A binder for this bacterial RNA pyrophosphohydrolase faced a surface of mixed chemistry. Aromatic rings and other greasy side chains, which are best shielded from water, lay among arginines, a lysine and several acids, which are costly to bury without a partner. The problem was to cover the first kind while satisfying the second.

The target sequence: MSDPLYRSGIGLMIRNRDNRIFMGERLDNPGHFQMPQGGIDEGEEPEATVFRELYEETGIRNAGIVAQMNEWLYYDFPEDWRKRLFNGRYKGQRQKWFLLDFTGEDGEIDLQAHEEQEFSSYQWILAETVPALAIDFKKDTYERVLADFLRHF

The starting design, a helical minibinder of 64 residues: MRRVELFERARKLVKKYEPDDEEEVSDLALEFIEEVASEDPEITDDDKFDLKELFLQAYASEKQ

This is the structural model for those sequences.
Amino acid sequence: MSDPLYRSGIGLMIRNRDNRIFMGERLDNPGHFQMPQGGIDEGEEPEATVFRELYEETGIRNAGIVAQMNEWLYYDFPEDWRKRLFNGRYKGQRQKWFLLDFTGEDGEIDLQAHEEQEFSSYQWILAETVPALAIDFKKDTYERVLADFLRHF
Amino acid sequence: MRRVELFERARKLVKKYEPDDEEEVSDLALEFIEEVASEDPEITDDDKFDLKELFLQAYASEKQ
């Protein structure tokens, strides 16, 4: 069941055949890398969101879901935000994280597959370095996601 | 307005106000989102969530 007080999204840990993780360089913030993420559209199931966001941000179609976190990660807003910004509708955001196996070739990757380009470049990095490459406010999240998915490596 | 232009706008606010703790960053982010929303009646709640992240990226960029 959805939680109507939270804006739901997903996050993608994408693994290639060399057990390396996709990190995209933000177009709007050069030098800063992140794992793909996006909001769940109204009425959309999280798994559908996973493949839609994967394609939109990376152009990838040849991938499969390996695992998902058991828990949603929650990010509450201060009370003032609810009153001023969302008329009391939302307490915050939440994300469900998925581990994906990329089974295609790098030539399939197209960072311009969608007209609103998110990433300007990408790297495949060692899983243990993902939190160190993340921008500060994402480091705790990435550490938790990596810890959850480590049993699959 | 393009994402890159919004990002530079957020960076300017961070430079101007120099927020120093989580509460100040959060307050400035909210002011940024409200300012953008007041200029564009087409902006949705989904857009506002995206603007929050964009602001945090701009703040992190200025800390370096």

Each candidate made substitutions in the best binder so far, the incumbent, and was compared with it. Every structure and every effect on binding described here came from computation, with no experiment behind it.

## Candidate 1: Phe49 and Leu56

Carrying valine in place of Phe49 and asparagine in place of Leu56, the binder was predicted to be severely impaired. Both positions lay on its third helix. Phe49 had nestled among the target's Arg7, Phe77, Phe86, Tyr90 and Gln93, while Leu56 had covered the target's Phe137. The candidate had no reliable bound structure, plausibly because it gave up nonpolar surface at both spots.

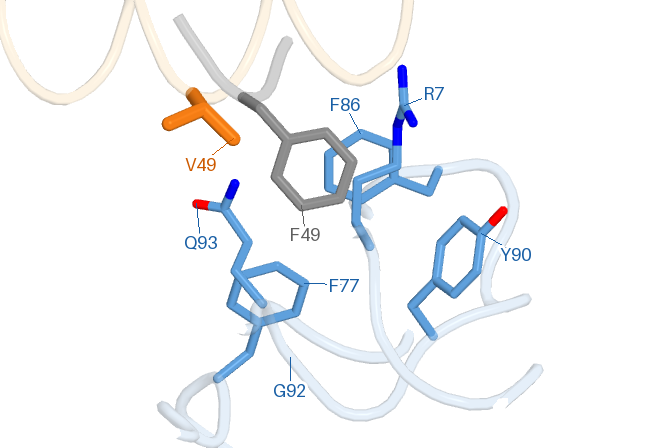
Valine in place of the binder's Phe49 near the target's Phe77, Phe86 and Tyr90, with the old side chain gray, the new one orange and target residues blue. Here and below, any dashes link polar atoms that lie close in one sampled model; the text follows the consensus of the predictions, so the two can differ.

## Candidate 2: Glu53 and Gln57

With tyrosine in place of Glu53 and valine in place of Gln57, predicted affinity fell sharply. On the third helix, Glu53 had formed a salt bridge with the target's Lys138 and a hydrogen bond with its Gln37. Gln57 had hydrogen-bonded to the target's Asn29 and Gln34 while resting against its Arg26, Ile135 and Phe137. The model could not place this candidate with confidence, but tyrosine lacks the charge and valine the polar tip that those bonds had used.

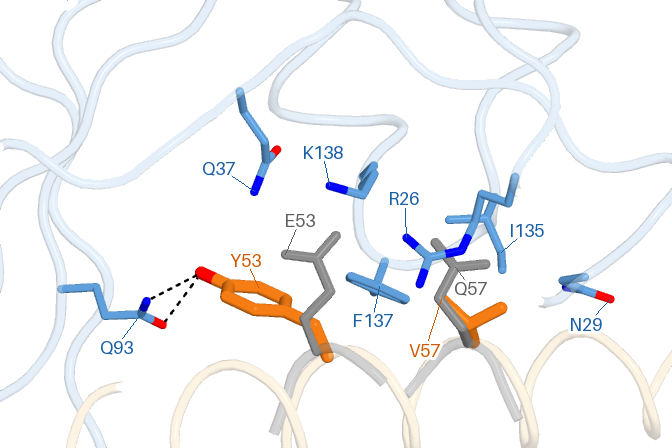
Tyrosine in place of Glu53 and valine in place of Gln57 on the binder, with the target's Arg26, Asn29, Gln37 and Lys138.

## Candidate 3: Glu34 and Gln57

Putting lysine in place of Glu34 and aspartate in place of Gln57 was expected to make binding much weaker. On the second helix, a salt bridge to the target's Arg84 became a meeting of positive charges. Asp57 paired with the target's Arg26 but lost the glutamine's hydrogen bonds and its contact with the target's Ile135. The new salt bridge apparently could not make up for the rest.

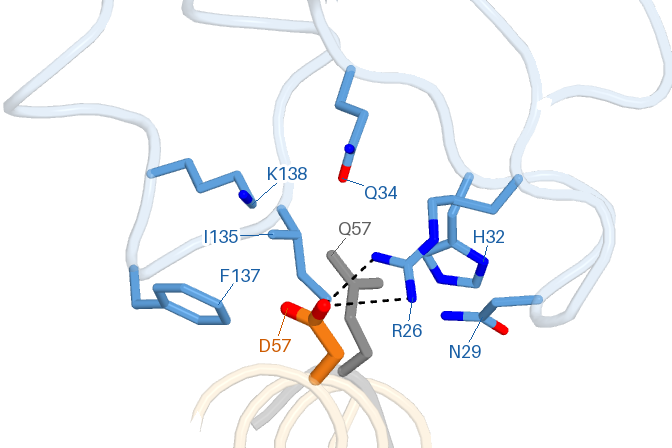
Aspartate in place of the binder's Gln57, with the target's Arg26, Asn29, Gln34 and Ile135.

## Candidate 4: Phe7 and Gln57

Given methionine in place of Phe7 and serine in place of Gln57, the binder was predicted to hold the target less strongly. Met7, on the first helix, lay against the target's Asp28 and Asn29 as the ring had. Little Ser57 bonded to the target's Asn29 through its backbone but lost all the glutamine's packing, which made it the likelier cause.

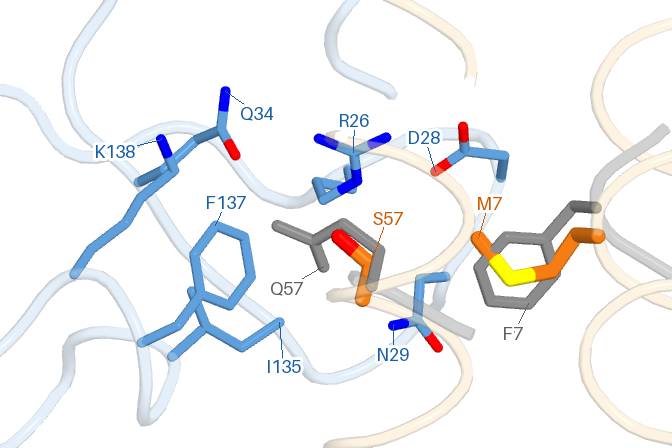
Methionine in place of Phe7 and serine in place of Gln57 on the binder, with the target's Arg26, Asp28, Asn29 and Ile135.

## Candidate 5: Glu31 and Gln57

The candidate with leucine in place of Glu31 and valine in place of Gln57 was modelled as a compromised binder. Leu31, on the second helix, only grazed the target's Arg84, where glutamate had made a salt bridge. Val57 preserved the packing around the target's Ile135 and Phe137 but offered no side-chain hydrogen bonds. Either polar loss could have contributed.

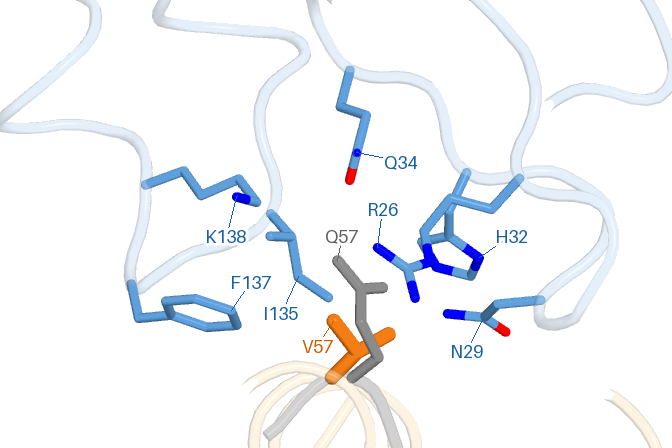
Valine in place of the binder's Gln57, with the target's Arg26, Asn29, Ile135 and Phe137.

## Candidate 6: Glu53 and Gln64

Carrying aspartate in place of Glu53 and glutamate in place of Gln64, the binder improved in predicted binding. The shorter Asp53 let go of the target's Gln37 but bridged its Arg26 as well as its Lys138, a natural setting for a carboxylate. Glu64, at the binder's tail, kept a hydrogen bond to the target's His32 and now packed against it too. Either change might explain the gain, which came even as the binder's Gln57 lost its hydrogen bonds. Both were carried forward in the new incumbent.

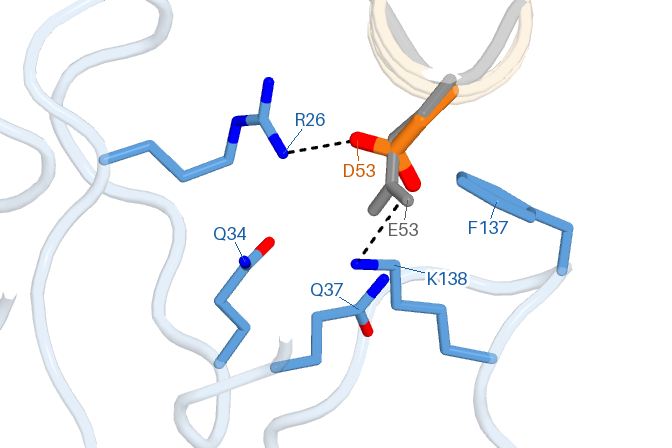
Aspartate in place of the binder's Glu53, with the target's Arg26, Gln37 and Lys138.

## Candidate 7: Phe49 and Glu64

As a result of tyrosine in place of Phe49 and serine in place of Glu64, computed affinity decreased. Tyr49 kept the ring's contacts and added a hydrogen bond to the backbone of the target's Gly92, whereas Ser64 lost hold of the target's His32. The released tail may have been responsible, though burying a hydroxyl also has a cost.

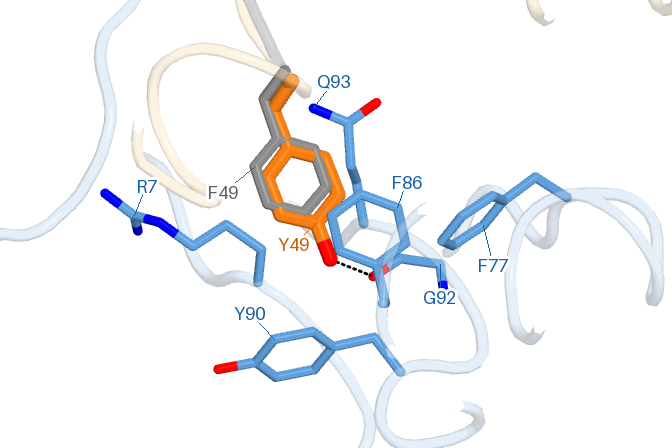
Tyrosine in place of the binder's Phe49, with the target's Phe77, Phe86, Tyr90 and Gly92.

## Candidate 8: Ala29 and Gln57

Introducing phenylalanine in place of Ala29 and isoleucine in place of Gln57 made predicted binding far weaker. On the second helix, Phe29 reached beyond the target's Trp81 to its Leu85, and Ile57 added contact with the target's Phe137. However, the binder's Ser26 lost a backbone hydrogen bond to that tryptophan, and its Ile33 lost contact with it. The large ring may have crowded its neighbours, or isoleucine may have suited its partly polar surroundings poorly.

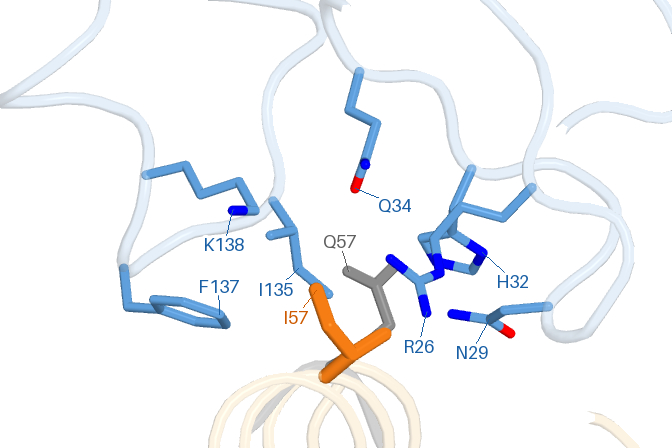
Isoleucine in place of the binder's Gln57, with the target's Arg26, Asn29, Ile135 and Phe137.

## Candidate 9: Glu34 and Asp53

With arginine in place of Glu34 and threonine in place of Asp53, the binder was expected to bind much less strongly. No dependable binding mode emerged. The acids had paired with the target's Arg84 and with its Arg26 and Lys138, respectively, so the candidate probably suffered from poorly matched charge.

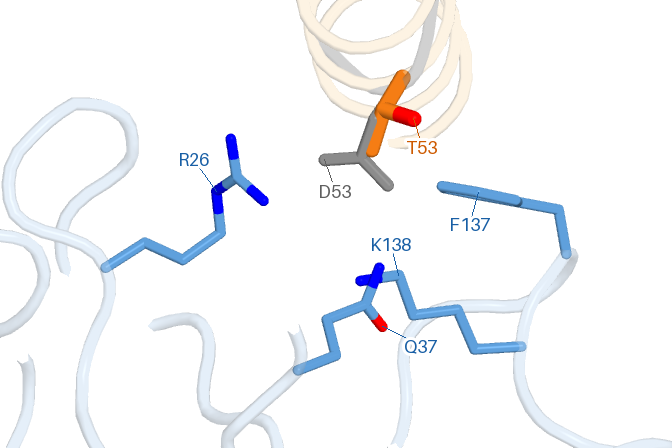
Threonine in place of the binder's Asp53, laid onto the incumbent's pose beside the target's Arg26 and Lys138.

## Candidate 10: Val4 and Phe49

The candidate with tyrosine in place of Val4 and serine in place of Phe49 behaved, in the model, as a badly compromised binder. Its position on the target was uncertain. Val4, on the first helix, had touched the target's Asp28, and tyrosine would need more room there. Serine would leave the aromatic pocket at binder position 49 mostly empty, perhaps the greater problem.

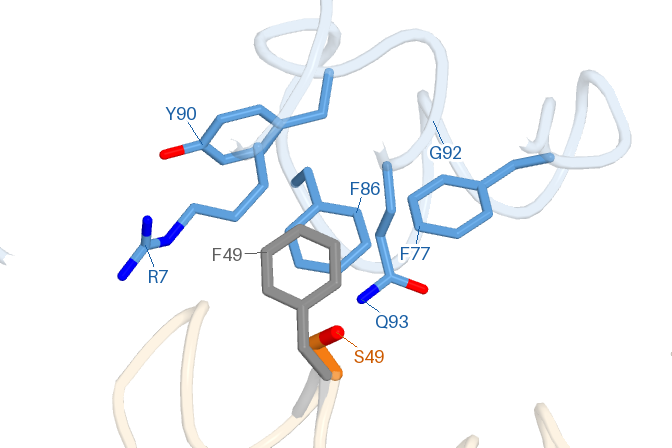
Serine in place of the binder's Phe49, laid onto the incumbent's pose among the target's Phe77, Phe86 and Tyr90.

## Candidate 11: Asp53 and Ala60

Bearing asparagine in place of Asp53 and arginine in place of Ala60, the binder was greatly impaired in predicted binding. Asparagine resembles aspartate in shape but cannot form its salt bridges to the target's Arg26 and Lys138. Arginine brought bulk and charge where a methyl group on the third helix had met the target's Ile135. Without a trustworthy structure, both remained suspects.

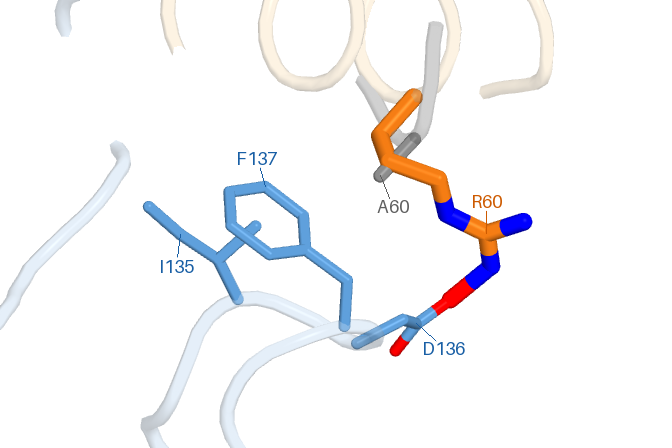
Arginine in place of the binder's Ala60, with the target's Ile135, Asp136 and Phe137.

## Candidate 12: Asp27 and Ser61

With alanine in place of Asp27 and glutamate in place of Ser61, modelled affinity dropped steeply. Ala27 removed a like charge near the target's Asp80, which would ordinarily help. Near the end of the third helix, Glu61 traded serine's hydrogen bond to the target's Asn29 for one to its His32, and the binder's Glu64 lost that histidine. The glutamates may have competed, though this hardly explains so large a drop.

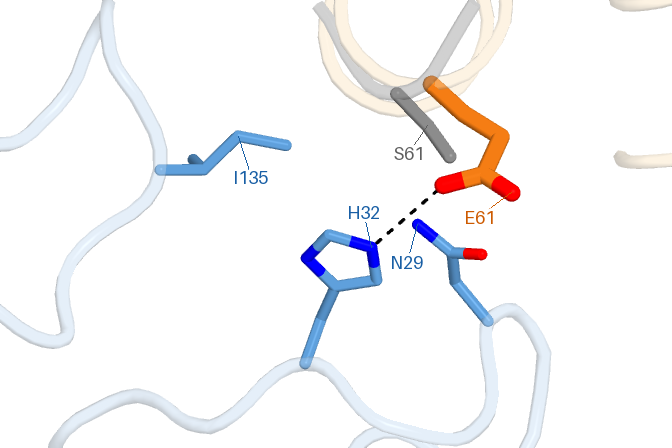
Glutamate in place of the binder's Ser61, with the target's Asn29 and His32.

## Candidate 13: Asp45 and Phe49

Placing tryptophan at Asp45 and glycine at Phe49 was predicted to weaken binding drastically. Asp45, early in the third helix, had lain against the target's Phe86 and Tyr90 and paired with its Arg89. The candidate found no convincing pose. It had lost that charge and the neighbouring ring, and glycine also tends to destabilize helices.

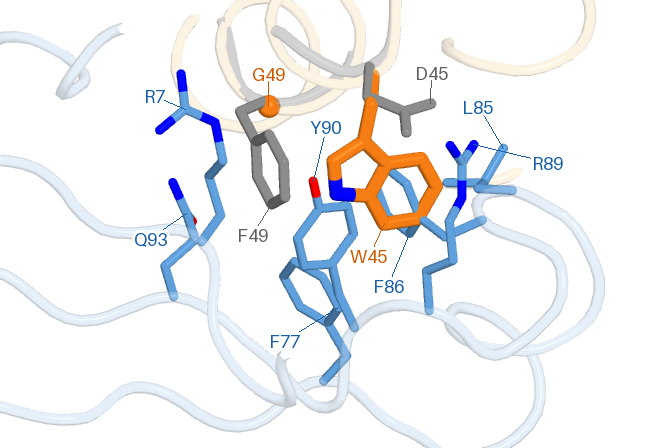
Tryptophan in place of Asp45 and glycine in place of Phe49 on the binder, laid onto the incumbent's pose by the target's Phe77, Phe86, Arg89 and Tyr90.

## Candidate 14: Ser26 and Lys52

Given glutamate in place of both Ser26 and Lys52, the binder was predicted to bind more strongly. Glu26, on the second helix, gave up hydrogen bonds to the target's Trp81 and settled against its Pro78. Glu52, on the third, stayed against that tryptophan but left the target's Phe77 and Gln93. Meanwhile, the binder's Gln57 regained its hydrogen bond to the target's Asn29.

Neither glutamate formed a salt bridge, so the contacts gave no clear explanation, although extra negative charge may have suited this arginine-rich site. Both substitutions passed into the new incumbent.

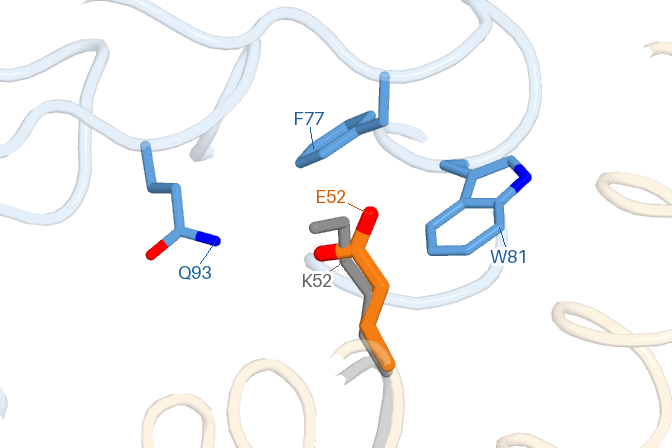
Glutamate in place of the binder's Lys52, with the target's Phe77, Trp81 and Gln93.

## Candidate 15: Glu34 and Phe49

The candidate with tyrosine in place of Glu34 and valine in place of Phe49 was computed to be a far poorer binder. It could not be placed reliably. Tyrosine could not keep the salt bridge to the target's Arg84, and valine was presumably too small for the aromatic pocket.

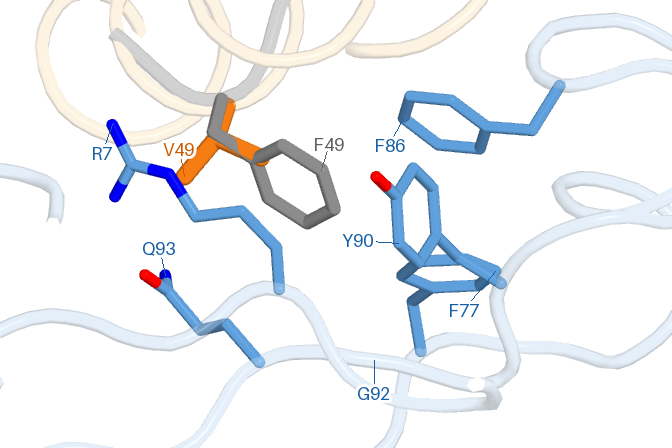
Valine in place of the binder's Phe49, laid onto the incumbent's pose among the target's Phe77, Phe86 and Tyr90.

## Candidate 16: Asp46 and Glu52

Carrying glutamate in place of Asp46 and aspartate in place of Glu52, the binder was heavily impaired in modelled binding. On the third helix, Glu46 still paired with the target's Arg7, and Asp52 still touched its Trp81. Elsewhere, the binder's Val4 lost the target's Leu27 and Asp28, and its Lys48 stopped packing against the target's Leu85. Altered side-chain lengths may have disturbed the fit, but the local contacts did not account for the result.

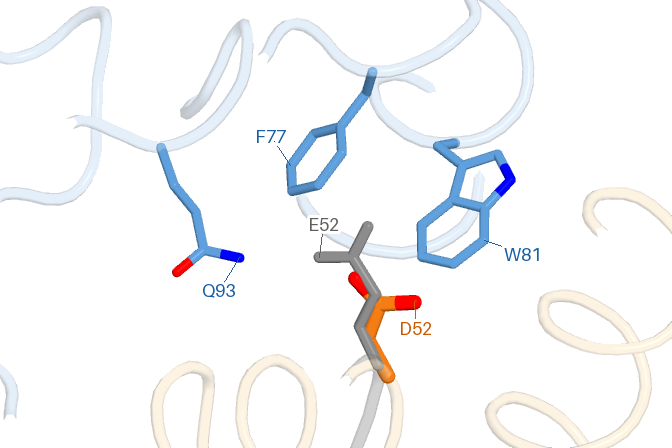
Aspartate in place of the binder's Glu52, with the target's Phe77, Trp81 and Gln93.

## Candidate 17: Arg3 and Ser61

With lysine in place of Arg3 and threonine in place of Ser61, predicted affinity held roughly level. On the first helix, Lys3 paired with the target's Glu118, where arginine had paired with its Asp28. Thr61 kept the hydrogen bond to the target's Asn29. Preserving a positive charge and a hydroxyl seemed sufficient, and the incumbent stayed.

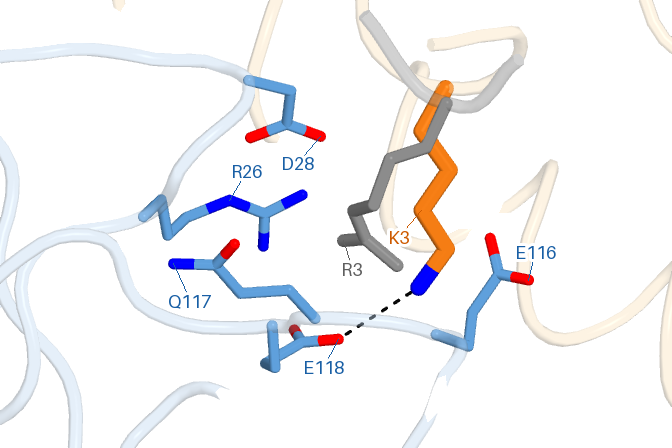
Lysine in place of the binder's Arg3, with the target's Arg26, Asp28 and Glu118.

## Candidate 18: Glu26 and Lys48

Putting isoleucine in place of Glu26 and phenylalanine in place of Lys48 was expected to loosen binding considerably. Ile26 touched the target's Phe137 as well as its Pro78. Phe48, on the third helix, met the target's Phe77, Phe86 and Gln93 but lacked lysine's hydrogen bond to the backbone of the target's Leu85. The binder shifted, and its Ala29 left the target's Trp81. The greasy contacts seemed to come at the expense of the original fit.

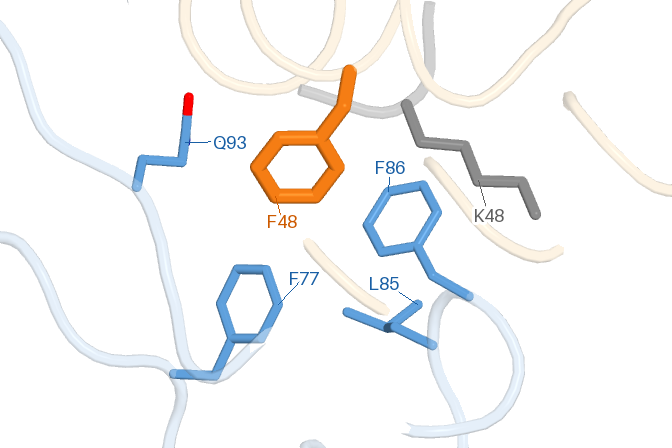
Phenylalanine in place of the binder's Lys48, with the target's Phe77, Leu85, Phe86 and Gln93.

## Candidate 19: Phe7 and Glu52

Given tyrosine in place of Phe7 and histidine in place of Glu52, the binder was predicted to bind about as strongly as before. Tyr7 added a hydrogen bond to the target's Asn29, and His52 touched its Phe77 as well as its Trp81, while the binder's Asp45 lost its salt bridge to the target's Arg89. Gains and losses may have cancelled, and neither substitution was kept.

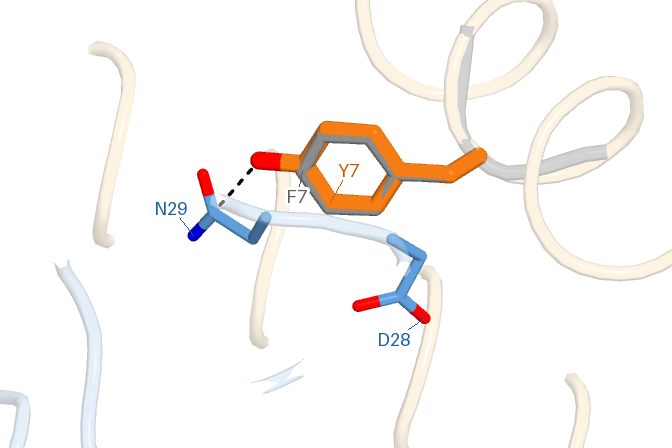
Tyrosine in place of the binder's Phe7, with the target's Asp28 and Asn29.

## What the target wanted

The best design was candidate 14, which differed from the start by Glu26, Glu52, Asp53 and Glu64. It was predicted to bind far better than the starting design, with a confidently modelled interface.

Its sequence: MRRVELFERARKLVKKYEPDDEEEVEDLALEFIEEVASEDPEITDDDKFDLEDLFLQAYASEKE

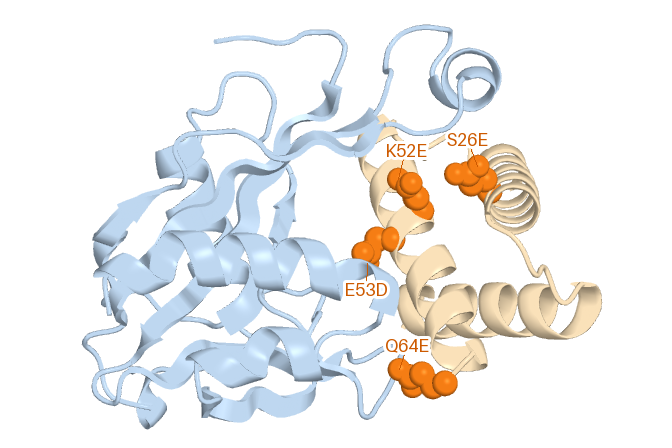
The final complex, with the target pale blue, the binder pale orange and the side chains that differ from the start as orange spheres.

Because substitutions came in pairs, the lessons for individual positions were inferences. The predictions favored a nonpolar core, with the binder's Phe49 filling the pocket formed by the target's Phe77, Phe86 and Tyr90. The binder's Ala29, Leu30 and Ile33 covered the target's helix around Trp81 and Leu85, while its Leu56 and Ala60 met the target's Phe137 and Ile135.

Around that core, they favored binder acids facing target bases: Glu34 to Arg84, Asp45 to Arg89, Asp46 and Asp50 to Arg7, and Asp53 to Arg26 and Lys138. They also favored keeping the binder's Lys48 for the target's Leu85 backbone, Gln57 and a small hydroxyl side chain at 61 for its Asn29, and Glu64 for its His32. Binder positions 3, 7 and 52 allowed some variation.

The changes to avoid, by these predictions, were shrinking the binder's Phe49, removing the acid at 34 or 53, replacing Gln57, and adding bulk at 29, 48 or 60. Extra hydrophobic contact alone was no guarantee of tighter predicted binding.